# A nanobody against a Deinococcus bleomycin resistance protein

The target is a bleomycin resistance protein from Deinococcus, and the sequence here may cover just one domain. The binder is a nanobody, a single antibody domain with three variable loops, CDR1 to CDR3, on a conserved framework.

Target sequence: MTTDNLSHVPVTEWAPLVPELTVSDLARSLDIYTRLFGFTLNYTRPGFAYLSLGRVQWMLEQAQADGGWQTGPLERPFGRGINFQMVVPDLDALHDRLVDAGYRLFRPLSSETYMEGDTPHTQRQVLVQDPDGYLLRFTD

Starting nanobody: EVQLVESGGGLVQAGGSLRLSCVASGITLKNNLMAWYRQPPGNERDWVATIVEDSLFYADSVKGRFTVSRDNAKNTLYLQMNSLEPEDTATYYCWDNKNRIWGQGTLVTVSS

This is the structural model for those sequences.
């Protein structure tokens, strides 16, 4: 299956949860999210971008001088106390892009096993911080 | 003072081509997130194309027909519009995200 067709299809239904992250520099964030993290830019408005990666839907909003909807002052790393786990279409390709670009990893690609009752589940993951420090956990 | 000035609009027959320019003064466009938007008569501004660094993005309605590019030496953003359709009729605006400014717009009219 080619992802080109999926990556260029308009979003016809919003996901049940779509995070919107306030970012300090939308140009930098958009570059990193699309080129390195592999997101597709679905549409944009001044100061705002709607992105997707597989089934993940995401919003980035440029920080505004008047604070917008910010609940308090933002200090780096942004998004303290949270991480975003995302199942991505091709974790190896994403990991290779990050390494080739020299992008700092919060945690390297690793396999983690967790138990659901007596049933083991193994999940690969790689963790990065985006340009503002939001913690992303890419899995497959 | 930062200013964006669009030019190159006009009347064109369906199937034709136009190249729009957006010249910046008071800033450099290099590496900036820059975009083209268009406002059809009586409607809201719609996204057309975006360039950030060397990456190019297009709205589905123009993909394959329009090309955005930047000439750093001339401090100019371009929109090459091919295979124009009457639905492309609009005032076209360029946007610089870093400075949060619009140009004044250039009108494109595509006749049947």
């Amino acid at each position: 299956m080619t992802t080109d067709n999926l990556s260029h299809v308009p979003v016809t239904e919003w996901a049940p949860l779509v995070p919107e992250l306030t970012v300090s520099d939308l140009a930098r964030s958009l570059d990193i999210y699309t080129r390195l993290f592999g997101f597709t830019l679905n549409y944009t408005r001044p100061g705002f971008a709607y992105l997707s990666l597989g089934r993940v839907q995401w919003m980035l909003e440029q920080a505004q001088a008047d604070g917008g909807w910010q609940t308090g002052p933002l200090e780096r790393p942004f998004g303290r106390g949270i991480n975003f786990q995302m199942v991505v279409p091709d974790l190896d390709a994403l990991h290779d892009r990050l390494v080739d670009a020299g992008y700092r990893l919060f945690r390297p690609l690793s396999s983690e096993t967790y138990m659901e009752g007596d049933t083991p589940h193994t999940q690969r993951q790689v963790l990065v911080q985006d340009p503002d420090g939001y913690l992303l956990r890419f899995t497959d | 003072e930062v200013q964006l000035v669009e030019s190159g609009g006009g009347l064109v027959q369906a199937g034709g081509s136009l190249r729009l320019s957006c010249v910046a003064s008071g800033i450099t466009l290099k590496n900036n997130l820059m975009a083209w938007y268009r406002q059809p008569p009586g409607n809201e501004r719609d996204w057309v194309a975006t360039i950030v660094e060397d990456s190019l993005f297009y709205a589905d309605s123009v993909k394959g027909r329009f090309t955005v590019s930047r000439d750093n030496a001339k401090n100019t953003l371009y929109l090459q519009m091919n295979s124009l359709e009457p639905e492309d009729t609009a005032t076209y605006y360029c946007w610089d995200n870093k400075n949060r400014i619009w140009g004044q717009g250039t009108l494109v009219t595509v006749s049947s």

Residues are numbered sequentially along each chain, not by an antibody numbering scheme. The site on the target includes a helical stretch from Leu26 to Arg35, a strand from Thr40 to Arg45, and the loop that follows at Pro46 and Gly47. The nanobody starts with CDR1 and CDR2 against the helix, CDR3 by the loop, and aromatic framework residues along the strand and loop.

All structures and outcomes here are computed predictions, and none has been tested by experiment. Each trial makes one swap in the nanobody and is compared with the best design so far.

## CDR2 and CDR3 near the target's Asp31 and Gly47

Trial 1. Is predicted binding impaired by swapping Ser55 to Gly in CDR2?

Result: Yes, it is severely impaired, and the swap is dropped. Ser55 only grazes the target's Asp31, yet with glycine the nanobody has no reliable placement on the target. So faint a contact does not explain the loss. Glycine frees the backbone and may loosen the loop's shape.

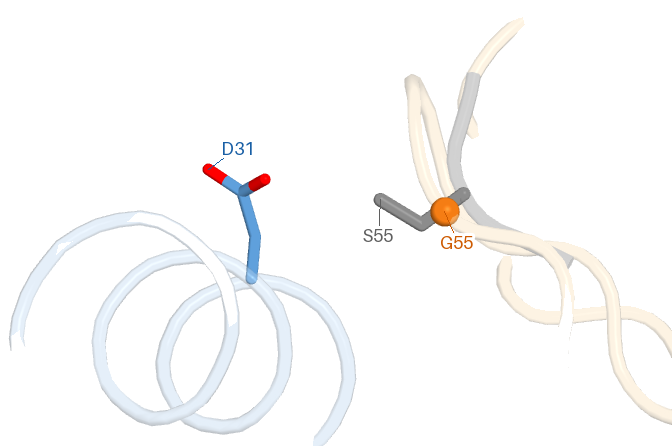
Ser55 to Gly near the target's Asp31, with the old side chain gray, the new one orange and target residues blue, as in all close-ups. Here and below, any dashes link polar atoms that lie close in one sampled model; the discussion ignores those that don't recur across predictions.

Trial 2. Does Asn97 to Ser, in CDR3, leave the predicted affinity intact?

Result: No, predicted affinity drops sharply, and Asn97 stays. Its amide forms a hydrogen bond to the backbone of the target's Gly47, whereas the serine variant has no convincing pose. Serine can also hydrogen bond, but it is shorter and probably cannot span the gap.

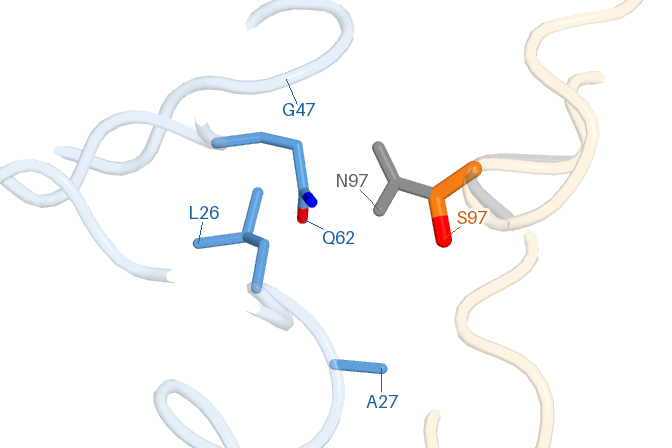
Asn97 to Ser, laid onto the earlier pose, with the target's Leu26, Ala27, Gly47 and Gln62.

Trial 3. Does Asn97 to Gly make the nanobody a weaker binder in the prediction?

Result: Yes, it is predicted to be much weaker, and the swap is discarded. Glycine has no side chain to offer the target's Gly47, and again no dependable pose emerges. Together with serine, this suggests that position 97 needs enough length to reach the target's backbone.

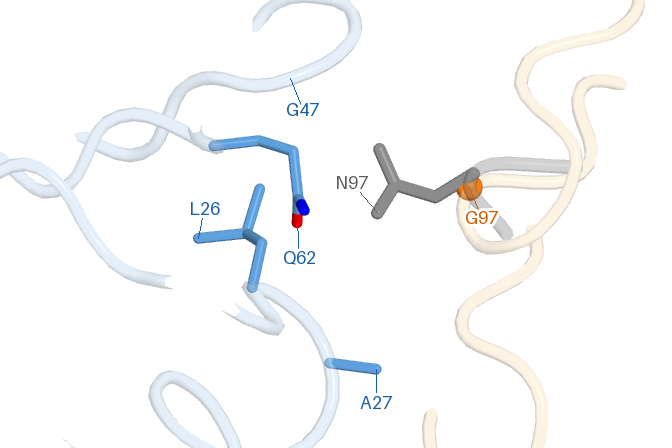
Asn97 to Gly, laid onto the earlier pose, with the target's Leu26, Ala27, Gly47 and Gln62.

Trial 4. Is predicted binding gained or reduced with Glu53 to His in CDR2?

Result: It is gained, by a large margin, and the His53 variant becomes the best design so far. Glu53 lies against the target's Asp31, putting two negative charges close together. Histidine rests on the same residue but is mostly uncharged at neutral pH. The likely benefit is that the contact survives while the repulsion disappears.

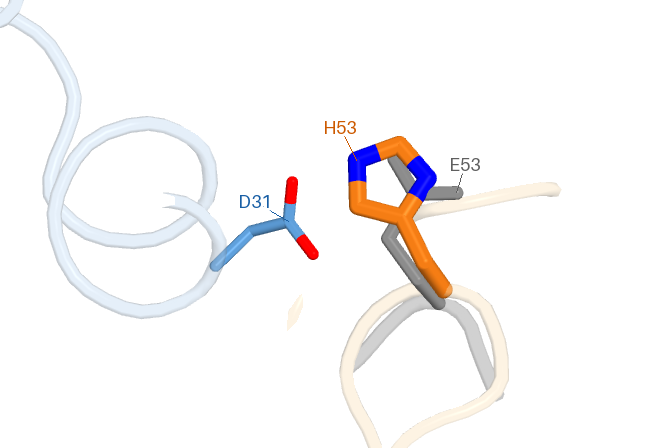
Glu53 to His beside the target's Asp31.

## The three CDRs across helix, strand and loop

Trial 5. Does Leu33 to Pro, in CDR1, hurt or help predicted binding?

Result: It hurts predicted binding greatly, so Leu33 stays. Leucine sits against Leu26, Ala27 and Leu30, a nonpolar patch on the target's helix, and the proline variant finds no trustworthy pose. Proline is shorter and constrains the backbone, which this particular design may be unable to accommodate.

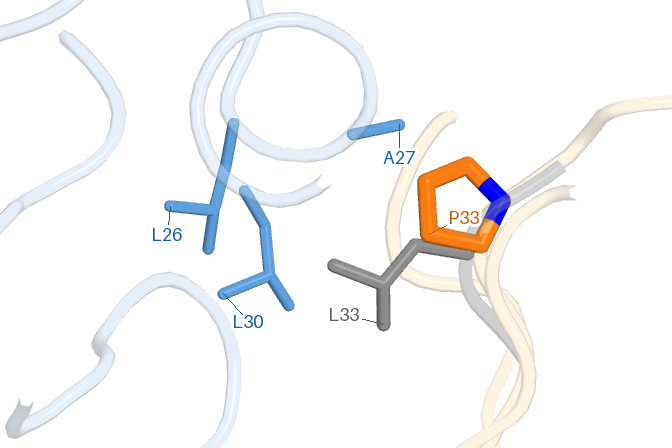
Leu33 to Pro, laid onto the earlier pose, with the target's Leu26, Ala27 and Leu30.

Trial 6. Is modelled binding impaired by Arg100 to Phe in CDR3?

Result: Yes, it is heavily impaired, and the swap is set aside. In the best design so far, Arg100 only brushes the target's Gly47, Gln62 and Gln64. Phenylalanine settles against Gly47, but the nanobody shifts on the target. A rigid, nonpolar ring may suit this polar edge less well than a flexible, charged chain does.

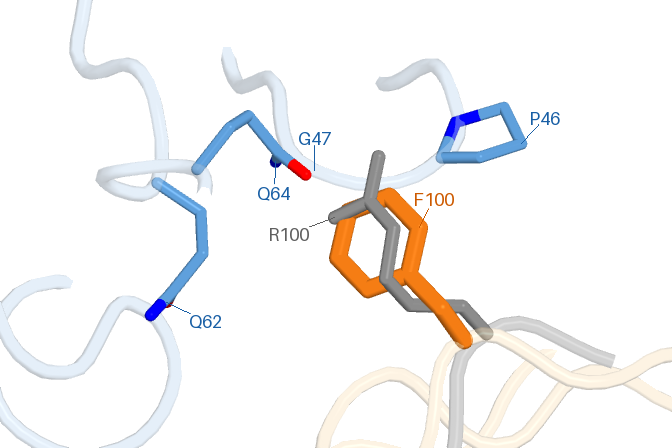
Arg100 to Phe near the target's Pro46, Gly47, Gln62 and Gln64.

Trial 7. Does Thr50 to Ser, in CDR2, leave the expected affinity intact?

Result: Yes, expected affinity is about the same, and with no clear gain Thr50 is retained. Threonine lightly touches the target's Leu41 and Thr44, while serine keeps only the touch on Thr44. The methyl group that distinguishes them seems to contribute little here.

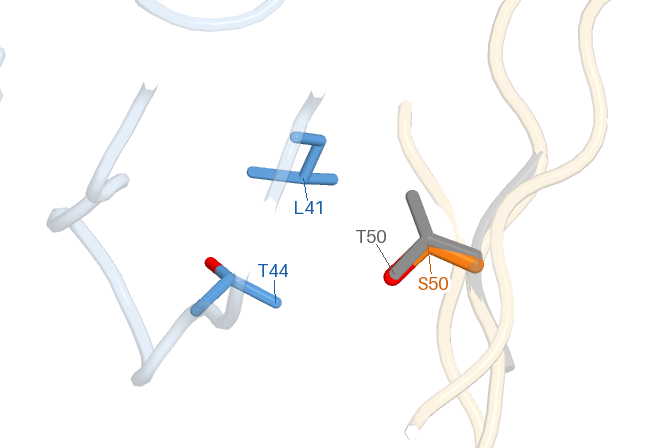
Thr50 to Ser beside the target's Leu41 and Thr44.

Trial 8. Is the nanobody predicted to be a weaker binder with Phe57 to Asp in CDR2?

Result: Yes, it is predicted to be far weaker, and Phe57 stays. The ring lies across the target's Thr34 and Leu41, bridging helix and strand. With aspartate there is no credible pose. The swap probably costs twice, by removing a broad nonpolar surface and by bringing a charge up against a leucine.

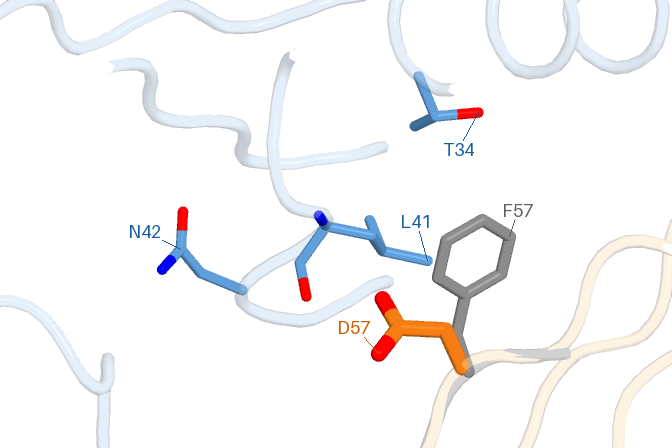
Phe57 to Asp, laid onto the earlier pose, with the target's Thr34, Leu41 and Asn42.

Trial 9. Is computed binding gained or reduced with Leu33 to Arg in CDR1?

Result: It is greatly reduced, and the swap is not kept. Leucine's fit against the target's Leu26, Ala27 and Leu30 gives way to an uncertain placement of the whole nanobody. Arginine is long and charged, so it may both crowd this patch and lose favorable contact with water.

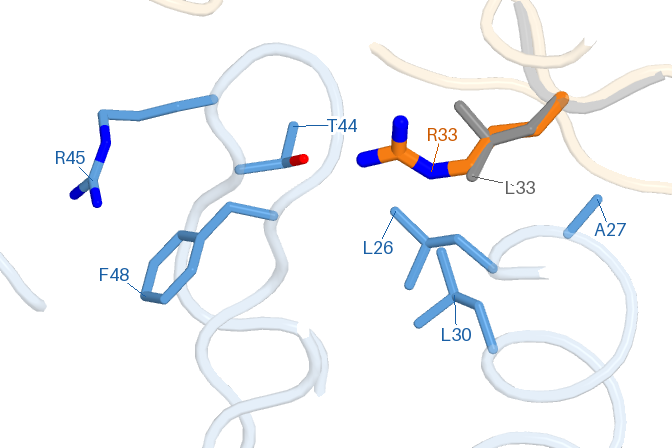
Leu33 to Arg, laid onto the earlier pose, with the target's Leu26, Ala27, Leu30, Thr44, Arg45 and Phe48.

Trial 10. Does Arg100 to Asp, in CDR3, hurt or help the expected binding?

Result: It hurts expected binding badly, and Arg100 remains. Where arginine skims the target's Gly47, Gln62 and Gln64, aspartate makes no lasting contact. The pose moves, and the nanobody's Asn97 loses its hydrogen bond to Gly47. Arginine's length or positive charge may help position CDR3, even though its own contacts are light.

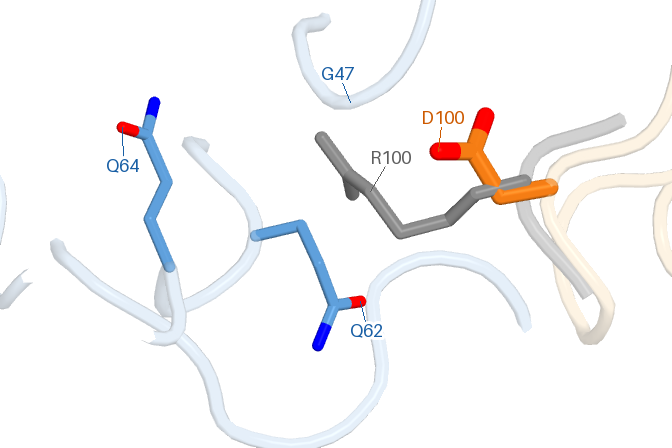
Arg100 to Asp near the target's Gly47, Gln62 and Gln64.

## CDR2 around the target's Leu41

Trial 11. Is predicted binding impaired by Phe57 to Tyr?

Result: Yes, it is impaired, and phenylalanine is kept. Tyrosine preserves the packing on the target's Thr34 and Leu41 and adds a hydrogen bond to Thr34, so the contacts alone do not account for the decline. One possibility is that the new bond fails to repay the cost of taking the hydroxyl group out of water.

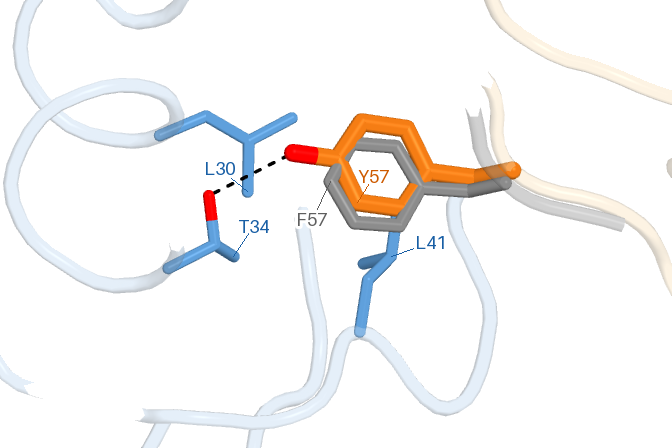
Phe57 to Tyr with the target's Leu30, Thr34 and Leu41.

Trial 12. Does Phe57 to Val leave the modelled affinity intact?

Result: No, modelled affinity falls steeply, and the swap is dropped. Valine still meets the target's Leu41 but no longer reaches Thr34. The nanobody shifts, so that its Thr50 packs against and hydrogen bonds to the target's Thr44, while its Trp47 comes away from Leu41 and Thr44. Being nonpolar is apparently not enough at position 57, where the ring's reach may also keep Trp47 seated.

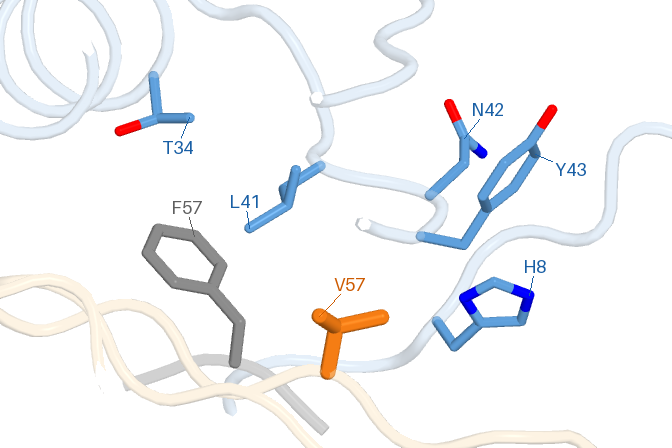
Phe57 to Val with the target's His8, Thr34, Leu41, Asn42 and Tyr43.

Trial 13. Does Thr50 to Phe make the nanobody a weaker binder in the model?

Result: Yes, it is modelled as much weaker, and Thr50 stays. Threonine makes only glancing contact with the target's Leu41 and Thr44, and with phenylalanine no reliable pose is found. Since the smaller serine is tolerated, the likely problem is that a ring has too little room against the strand.

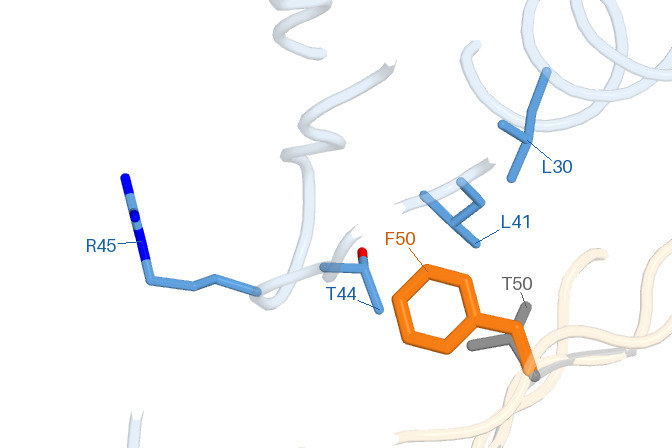
Thr50 to Phe, laid onto the earlier pose, with the target's Leu30, Leu41, Thr44 and Arg45.

## CDR3 and CDR1 around the target's Gly47 and Leu26

Trial 14. Is predicted binding gained or reduced with Asn97 to Glu in CDR3?

Result: It is gained, and the design with His53 and Glu97 becomes the best so far. Like asparagine, glutamate hydrogen bonds to the backbone of the target's Gly47, so a new contact does not explain the gain. Its longer chain and charged carboxylate may make a better partner for the backbone NH. That reading also fits the losses with serine and glycine.

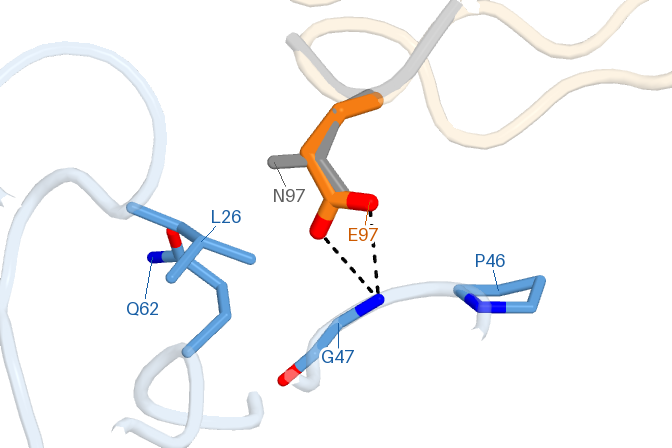
Asn97 to Glu with the target's Leu26, Pro46, Gly47 and Gln62.

Trial 15. Does Arg100 to Asn, in CDR3, hurt or help computed binding?

Result: It hurts computed binding, so Arg100 is retained. Arginine grazes the target's Pro46, Gly47 and Gln64, while asparagine holds no consistent contact and the pose shifts. The nanobody's Val52 moves from the target's Ala27 to Asp31 and its Phe57 gains Thr40, but its Leu33 leaves Leu26. Its Glu97 loses the bond to Gly47 and ends up near the target's Asp25, another negative charge. All three replacements for Arg100 move the nanobody, which suggests that arginine steadies the pose.

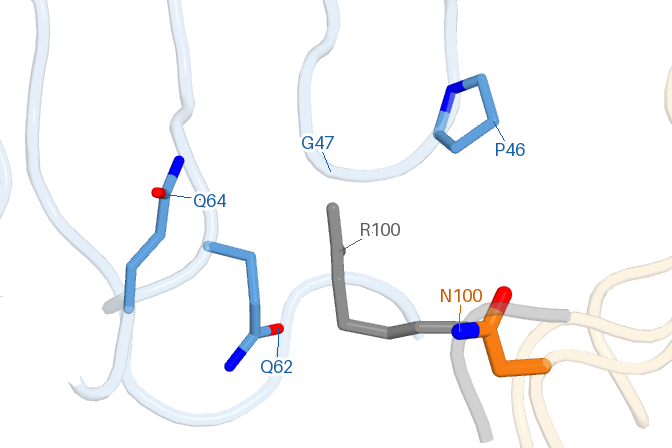
Arg100 to Asn near the target's Pro46, Gly47, Gln62 and Gln64.

Trial 16. Is predicted binding impaired by Leu33 to Pro in the design carrying His53 and Glu97?

Result: Not at all; predicted binding is enhanced, and Pro33 is carried forward. Leucine here rests on the target's Leu26 and Ala27, whereas proline rests on Ala27 and Leu30. As the nanobody shifts, its Val52 trades the target's Ala27 and Leu30 for Asp31, its His53 meets Arg35, and its Phe57 adds Thr40.

The same swap fares far worse in trial 5, where the only sequence difference is asparagine at position 97. Glu97 may hold the target's loop firmly enough for the nanobody to resettle around the compact proline. The value of a swap can depend on the rest of the design.

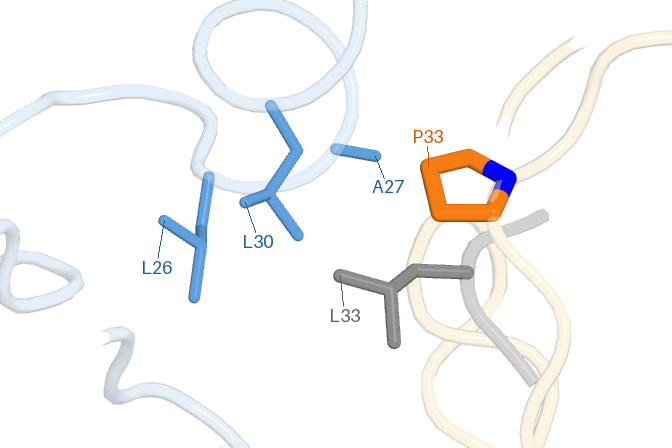
Leu33 to Pro with the target's Leu26, Ala27 and Leu30.

## The whole interface

The best design overall combines Glu53 to His, Asn97 to Glu and Leu33 to Pro. It is predicted to bind far better than the starting nanobody, and its interface is modelled with confidence.

Final nanobody: EVQLVESGGGLVQAGGSLRLSCVASGITLKNNPMAWYRQPPGNERDWVATIVHDSLFYADSVKGRFTVSRDNAKNTLYLQMNSLEPEDTATYYCWDEKNRIWGQGTLVTVSS

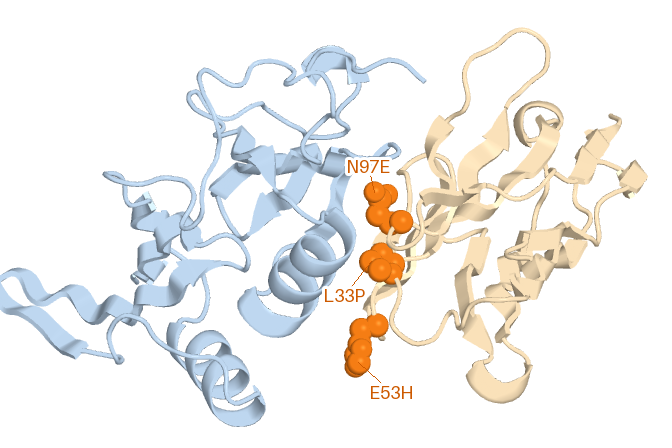
The final complex, with the target pale blue, the nanobody pale orange and the side chains that differ from the start shown as orange spheres.

Against the target's helix, the predictions favor a nonpolar residue at nanobody position 33 to cover Ala27 and Leu30. Leucine serves, proline does better only in the presence of Glu97, and arginine is best avoided. At position 53, near the target's Asp31 and Arg35, they favor histidine over the negatively charged glutamate.

Along the strand, they favor phenylalanine at position 57, spanning the target's Thr34, Thr40 and Leu41. Aspartate and valine cost a great deal there, and even tyrosine falls short. Position 50 suits a small side chain such as threonine or serine, without a bulky ring. The nanobody's Trp47 lies along the target's Leu41 to Thr44, and its Tyr37, Trp95 and Trp102 gather around Pro46, although no trial tests these aromatic residues.

At the loop, the predictions favor a side chain at position 97 long enough to hydrogen bond to the backbone of the target's Gly47. Glutamate is the best of those tried, and in the final design it also lies against Leu26 and Ala27. They also favor keeping the nanobody's Arg100 and avoiding glycine in place of Ser55, two positions that matter more than their light contacts suggest.